# An antibody meets the strands of a DUF2283 protein

A leucine lies on a strand just beyond a cluster of lysines, offering a nonpolar foothold on a heavily charged surface. It belongs to the target, a DUF2283 domain-containing protein from Methanobacterium. The binder is an antibody Fv, made of a heavy and a light variable domain. Every structure and every change in binding here is computed, not measured.

Target sequence: MINKKPEKMGMEYDLKNDSLFLYKKDKTNYNESIEIGEDFILDFDENSVPISFEMLDVSKILGVKKFSVKNLKKLSGVIGISKDSIRIKLEFIVPAHREKLKKPVLFEVPNDFNLPNTITNLDLAKA

Starting antibody: VH: EVQLQQSGPELVKPGASVKMSCKASGYTFTDYAMHWVKQKPGQGLEWIGYIDPADGDTKYNEKFKGKATLTSDKSSSTAYMELSSLASEDSAVYYCARDEPLIDMAYWGQGTLVTVSA VL: NIMMTQSPSSLAVSAGEKVTMSCKSSQSFPQTKYLPAAIAWYQQKPGQSPKLLIYWGPIRFSGVPDRFTGSGSGTDFTLTISSVQAEDLAVYYCHQSNSGHTFGGGTKLEIK

Predicted complex (target, then binder):
Amino acid sequence: MINKKPEKMGMEYDLKNDSLFLYKKDKTNYNESIEIGEDFILDFDENSVPISFEMLDVSKILGVKKFSVKNLKKLSGVIGISKDSIRIKLEFIVPAHREKLKKPVLFEVPNDFNLPNTITNLDLAKA
Amino acid sequence: EVQLQQSGPELVKPGASVKMSCKASGYTFTDYAMHWVKQKPGQGLEWIGYIDPADGDTKYNEKFKGKATLTSDKSSSTAYMELSSLASEDSAVYYCARDEPLIDMAYWGQGTLVTVSA
Amino acid sequence: NIMMTQSPSSLAVSAGEKVTMSCKSSQSFPQTKYLPAAIAWYQQKPGQSPKLLIYWGPIRFSGVPDRFTGSGSGTDFTLTISSVQAEDLAVYYCHQSNSGHTFGGGTKLEIK
């Protein structure tokens, strides 16, 4: 793992559809999207570098209320693409019942997309 | 890099209080919560609680409520734990450990030995 | 409160042997296709602070040798050392952070 500063990402949460979209705030040259499993969509630029991702059914996956996701306190993440696999690690800190709950998310699939190796560390920009 | 330097050993009498420190360096202190862990001589690890230096939020193991008080000082990048009403069962090494997002407790202090004299 | 029970309390093996140690929780942890069990393993060598080995179930922390493997689900979790080295002399602790924080009682590993 490279010890470099996380990318500060913008976030949009669609409460009605329970989807979370994280994106680089600066100019991007979108090229393509890849569906990973049933619940993640990764977007890439023309150099095959991840520029945004969408997580579906977020509150259902985390087992929390939608308002907990809307009011999340922190989100940290790593998207790792290697020759063999694509791994998504996320850690949500959400409010619930006067507490902060940590919700780890780990998802890994084979890299059947011939994507080049990358590691993207991300945090929310300004919660 | 990341270092957690704990205060030195304490020899104290039953019924007294002790306050120990954990000075953080090599990172932005308010970005990470700090855990405290107890280890009696020759025994296992026991979680005491944590403090988030950004807002002072604390969580305690119920066993340590009323015994331990966690505080922090942003200006000195130092976390503190005070133990009150000391008794022989409080004789232990006390560790601070930084919470690491996406991981677990990855960075630990060297421990502070507290000995409650009989 | 979730209790974590480790077994055996101690064991001794020769270098190169395989070691398996157990950690059982008093409650089943929620695990789904996306939610790992928040189970970690720590190594504590004599006179040292604990060191993180394994987290979120089977994930090795940076720099931890491949001989260390975490596995398990539900209430039953294991740490396996595939070929024990002399430097592995330590007490090993499991830890849960799904609800509060609880360490197991530890398993002491000695090398003959």

Numbering runs sequentially along each chain, with no antibody scheme. Antibody residues are labelled heavy or light, and all others belong to the target.

That leucine is target Leu106. In the starting model, the first two light-chain loops, CDR-L1 and CDR-L2, gather around its strand, while heavy-chain aspartates pair with target Lys100 and Lys102. Each design makes one swap in the reference, meaning the best design so far, and is judged against it.

## The target's strands and the loops around them

Once heavy Leu102Ile is introduced, the predicted interaction with the target weakens sharply, and the starting antibody remains the reference. Heavy Leu102, in CDR-H3, nestles against target Ser76, Gly77, Lys89, Leu90 and Glu91, with a backbone hydrogen bond to Glu91. With isoleucine, no reliable bound arrangement emerges. The two side chains are equal in size, but isoleucine branches nearer the backbone, so this spot probably demands a particular shape as well as nonpolar character.

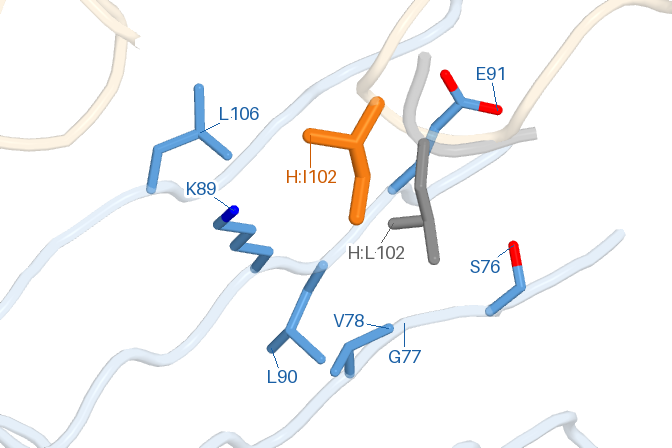
Heavy Leu102Ile, with the old side chain in gray, the new one in orange, and target residues including Ser76, Lys89 and Glu91 in blue. The close-ups each come from a single predicted structure, whose polar contacts are dashed; the text follows the consensus of the predictions, so the two can differ.

Predicted binding rises with light Ile59Leu, and this design becomes the reference. Both the old and the new CDR-L2 side chain rest against target Leu106, so the contacts alone do not explain the gain. Leucine may simply fit that neighbour more comfortably. Neither isomer is better in general, since the surroundings decide.

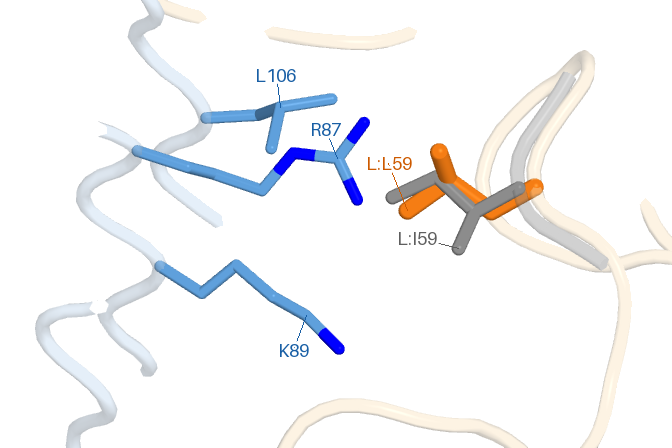
Light Ile59Leu beside target Arg87, Lys89 and Leu106.

As a result of light Asn98Asp, much of the predicted affinity is lost, and the swap is dropped. Neither residue makes a lasting target contact from this CDR-L3 position. Elsewhere, light Leu35 settles against target Pro104 and light Lys33 leaves target Phe107. These small shifts do not readily account for so large a loss, though the new negative charge might disturb the antibody's own loops.

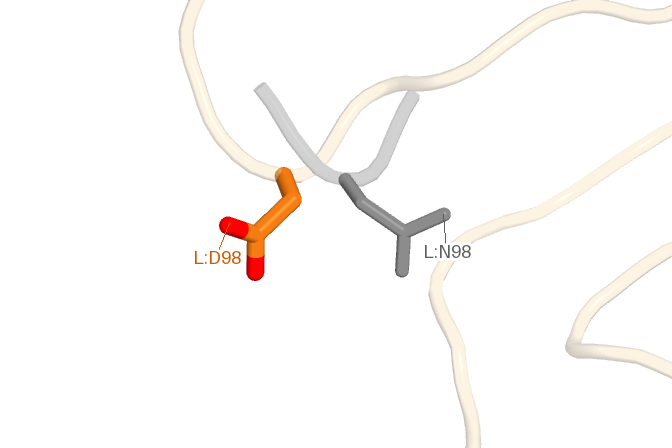
Light Asn98Asp, with no target residue near enough to be drawn.

## The lysines and the nearby helix

The heavy Asp57Lys swap seems to hurt predicted binding badly, so the aspartate stays. In the reference, this CDR-H2 residue only grazes target Lys100, and with lysine the antibody cannot be placed with confidence. Putting a positive charge near a target lysine plausibly creates repulsion, which can act without close contact.

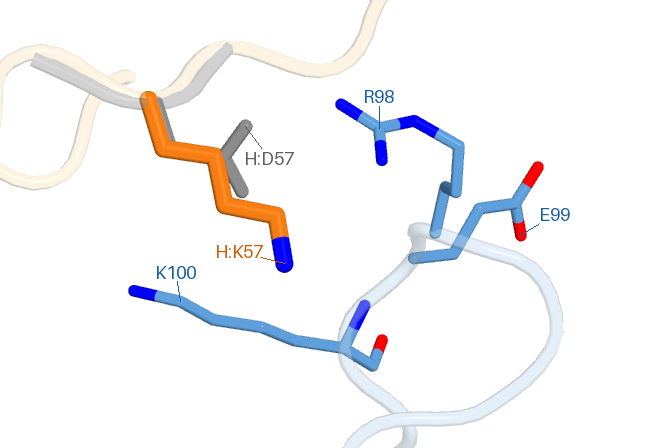
Heavy Asp57Lys, laid onto the reference pose, near target Arg98, Glu99 and Lys100.

For light Tyr55Gln, the computed consequence for complex formation is a large loss, and the reference stands. This framework tyrosine forms a hydrogen bond with target Lys89, whereas glutamine finds no consistent partner. Heavy Leu102 also loses its contact with Ser76 and a backbone hydrogen bond to Lys89, and light Lys33 trades Phe107 for a salt bridge with Glu38. Glutamine can form hydrogen bonds too, but it probably lacks the reach and rigidity needed here.

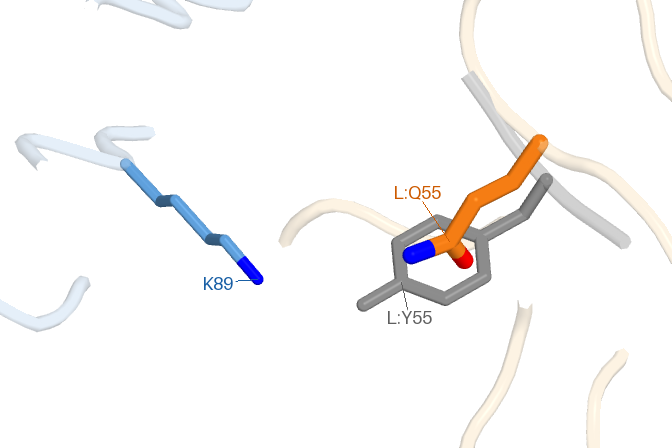
Light Tyr55Gln beside target Lys89.

Light Leu35Met is likely a wash for predicted binding and is not kept. The CDR-L1 leucine brushes target Ile61, Pro104 and Val105, while methionine lies against Leu62 in the target's helix. A close approach of like charges, heavy Asp99 and target Glu91, also disappears. Both changes look attractive, which is a reminder that tidier contacts need not mean a better design.

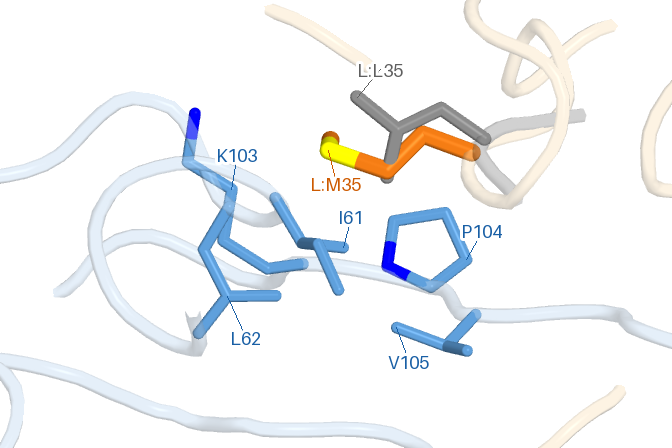
Light Leu35Met among target Ile61, Leu62, Lys103, Pro104 and Val105.

Once heavy Asp52Asn is introduced, the modelled interaction weakens greatly, and the reference is unchanged. The aspartate forms a salt bridge from CDR-H2 to target Lys100, and the asparagine design yields no trustworthy pose. Because asparagine keeps nearly the same shape, the missing charge is the likeliest cause, although an effect on the loop itself is also possible.

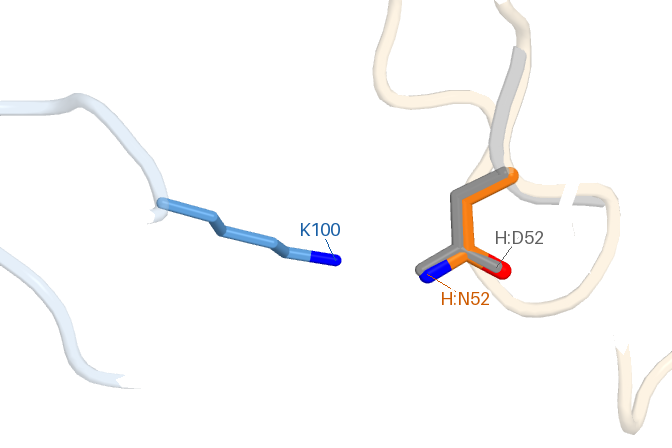
Heavy Asp52Asn, laid onto the reference pose, beside target Lys100.

Given heavy Asp31Glu, predicted binding stays about level, so the aspartate is retained. This CDR-H1 residue has a backbone hydrogen bond to target Lys74, which glutamate reduces to a glancing contact. The charge is preserved, and that particular bond appears to contribute little.

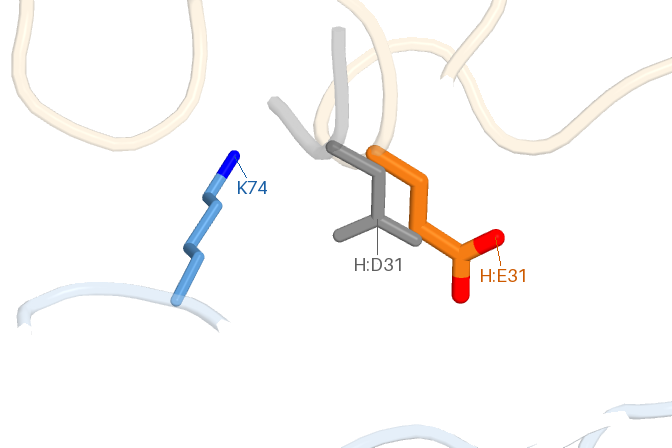
Heavy Asp31Glu beside target Lys74.

With heavy Pro101Glu, a great deal of computed affinity is lost, and the swap is discarded. The proline only skims target Lys74, Ser76 and Glu91, yet replacing it leaves no dependable model of the complex. It may stiffen CDR-H3 and so position its neighbour, heavy Leu102. Glutamate could also be repelled by target Glu91, and this design cannot separate the two explanations.

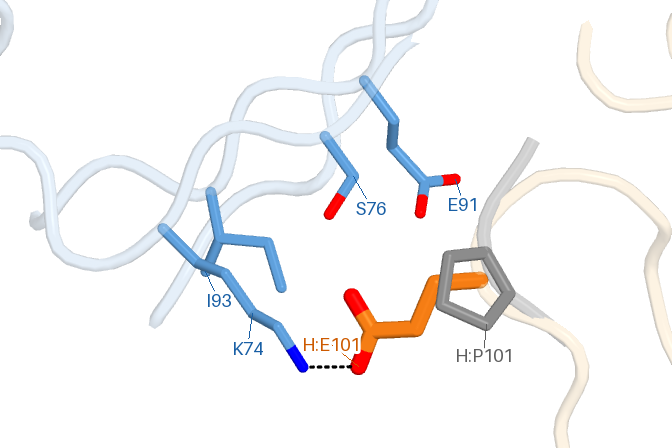
Heavy Pro101Glu near target Lys74, Ser76, Glu91 and Ile93.

## The first light-chain loop and the rim

The light Pro36Leu swap seems to help predicted binding, and it joins light Ile59Leu in the new reference. Proline lies against target Pro104, Val105 and Leu106. Leucine keeps the Leu106 contact and adds a hydrogen bond between its own backbone and that of Pro104. Proline has no backbone NH to donate, so replacing it probably lets the loop pair more fully with the target's strand.

The pose shifts as well. Light Thr32 gains a hydrogen bond to the backbone of target Ile61, light Lys33 forms a salt bridge with Glu38, and light Leu35 meets Lys103. Meanwhile, heavy Asp31 loses its bond to Lys74, and heavy Asp52 and heavy Asp55 lose their salt bridges to Lys100. The outcome reflects this whole trade. It also suggests that the heavy Asp52 bridge matters only in the earlier pose, or that asparagine there disrupts something more.

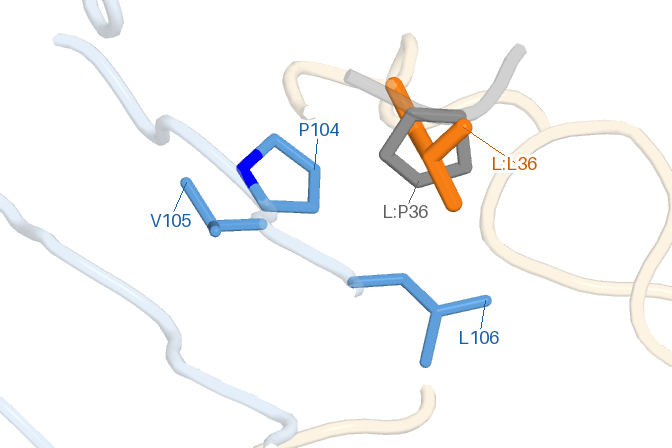
Light Pro36Leu alongside target Pro104, Val105 and Leu106.

For light Leu36Asp, the predicted effect on complex formation is a loss, so leucine stays. Aspartate preserves the backbone bond with target Pro104 but gives up the contact with Leu106. Light Thr32 loses its bond to Ile61, while light Asn98 gains one to the backbone of target Lys102. Of the three residues tried here, only leucine supplies both the backbone bond and nonpolar packing, which probably explains why it is preferred.

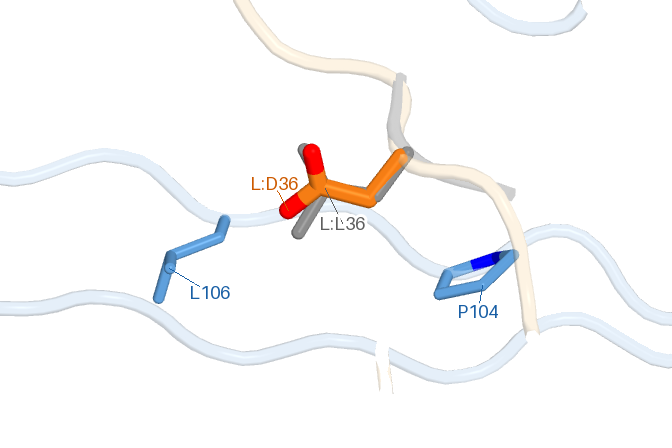
Light Leu36Asp beside target Pro104 and Leu106.

Light Lys33Asn is likely neutral for modelled binding, and the reference keeps its lysine. The salt bridge with target Glu38 vanishes, and asparagine makes no stable contact in its place. Light Ser99 also loses a hydrogen bond to target Glu99. Salt bridges often add little when water can satisfy both partners, and that may be the case here.

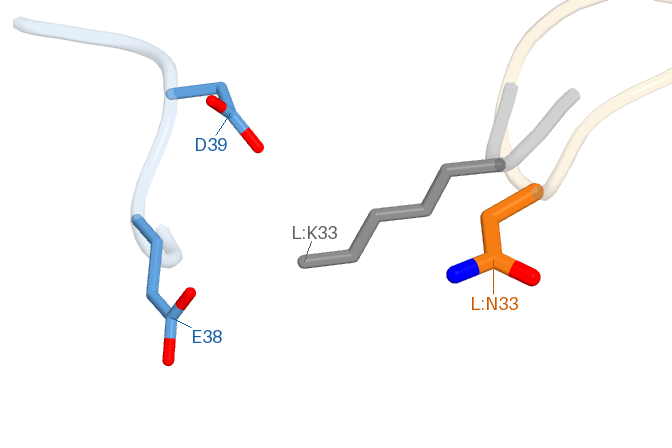
Light Lys33Asn near target Glu38 and Asp39.

Once heavy Asp55Glu is introduced, the predicted interaction persists essentially unaltered, and the swap is not carried forward. In the shifted pose, the aspartate has no regular partner on the target, and the longer glutamate finds none either. Little effect is expected from a conservative swap at a disengaged position.

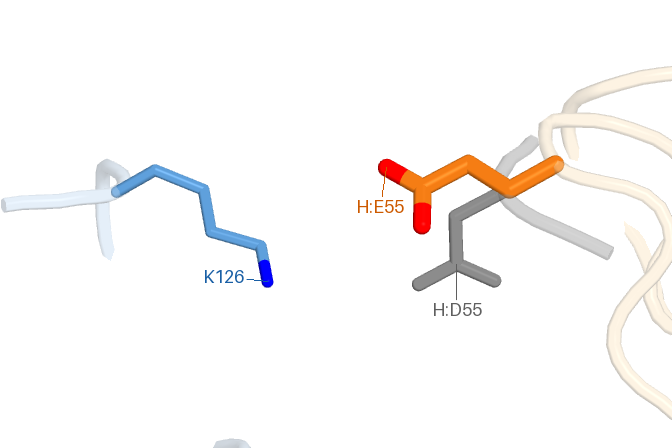
Heavy Asp55Glu with target Lys126.

Computed binding holds roughly level with light Thr32Leu, leaving the reference as it is. Threonine's hydrogen bond to the backbone of target Ile61 gives way to faint contacts with Lys60, Ile61, Leu62 and Gly63. Either the bond is worth little, or the new contacts make up for it.

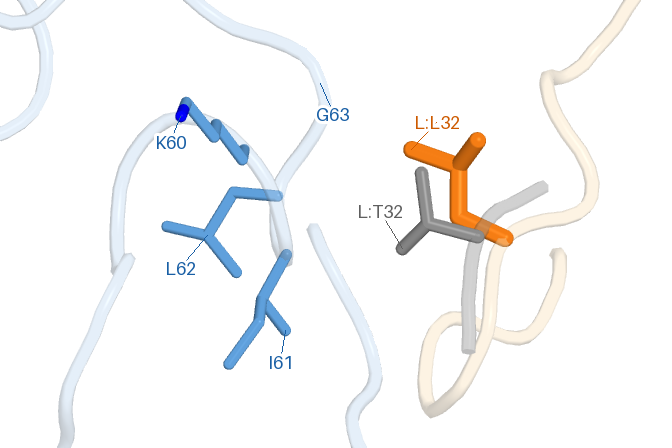
Light Thr32Leu near target Lys60, Ile61, Leu62 and Gly63.

## The interface as a whole

The best design carries light Pro36Leu/Ile59Leu. It is predicted to bind far better than the starting antibody, and its interface is modelled with confidence.

Final antibody: VH: EVQLQQSGPELVKPGASVKMSCKASGYTFTDYAMHWVKQKPGQGLEWIGYIDPADGDTKYNEKFKGKATLTSDKSSSTAYMELSSLASEDSAVYYCARDEPLIDMAYWGQGTLVTVSA VL: NIMMTQSPSSLAVSAGEKVTMSCKSSQSFPQTKYLLAAIAWYQQKPGQSPKLLIYWGPLRFSGVPDRFTGSGSGTDFTLTISSVQAEDLAVYYCHQSNSGHTFGGGTKLEIK

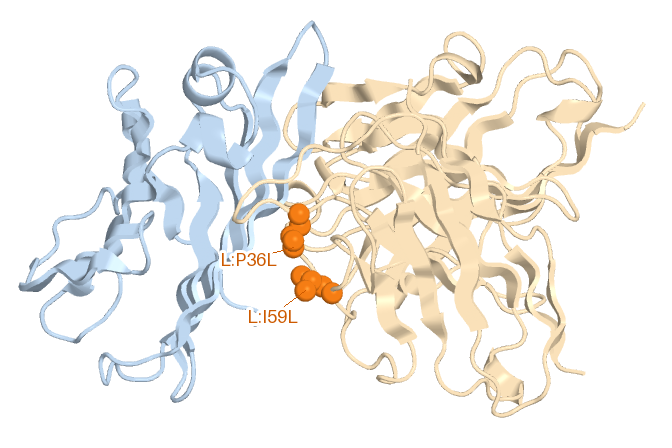
The whole final complex, with the target in pale blue, the antibody in pale orange, and the side chains of light Pro36Leu/Ile59Leu as orange spheres.

The predictions favor a binder that lays well-shaped nonpolar side chains on the target's strands and secures them with backbone hydrogen bonds. Leucine is the preferred residue at heavy 102, against target Ser76 to Val78 and Lys89 to Glu91, and at light 36 and light 59, against target Leu106. Tyrosine is favored at light 55, where it reaches Lys89, and proline at heavy 101. Light Tyr34 and light Trp56 add broad aromatic contacts, though no swap tests them.

Near target Lys100, the predictions favor keeping aspartate at heavy 52 and heavy 57, the latter forming the salt bridge in the final model. Heavy 31 and 55 and light 32, 33 and 35 each tolerate the one alternative tried. The swaps to avoid are isoleucine at heavy 102, glutamine at light 55, neutralizing heavy 52 or reversing the charge at heavy 57, and new acidic residues at heavy 101, light 36 or light 98, however inviting the target's many lysines make them look.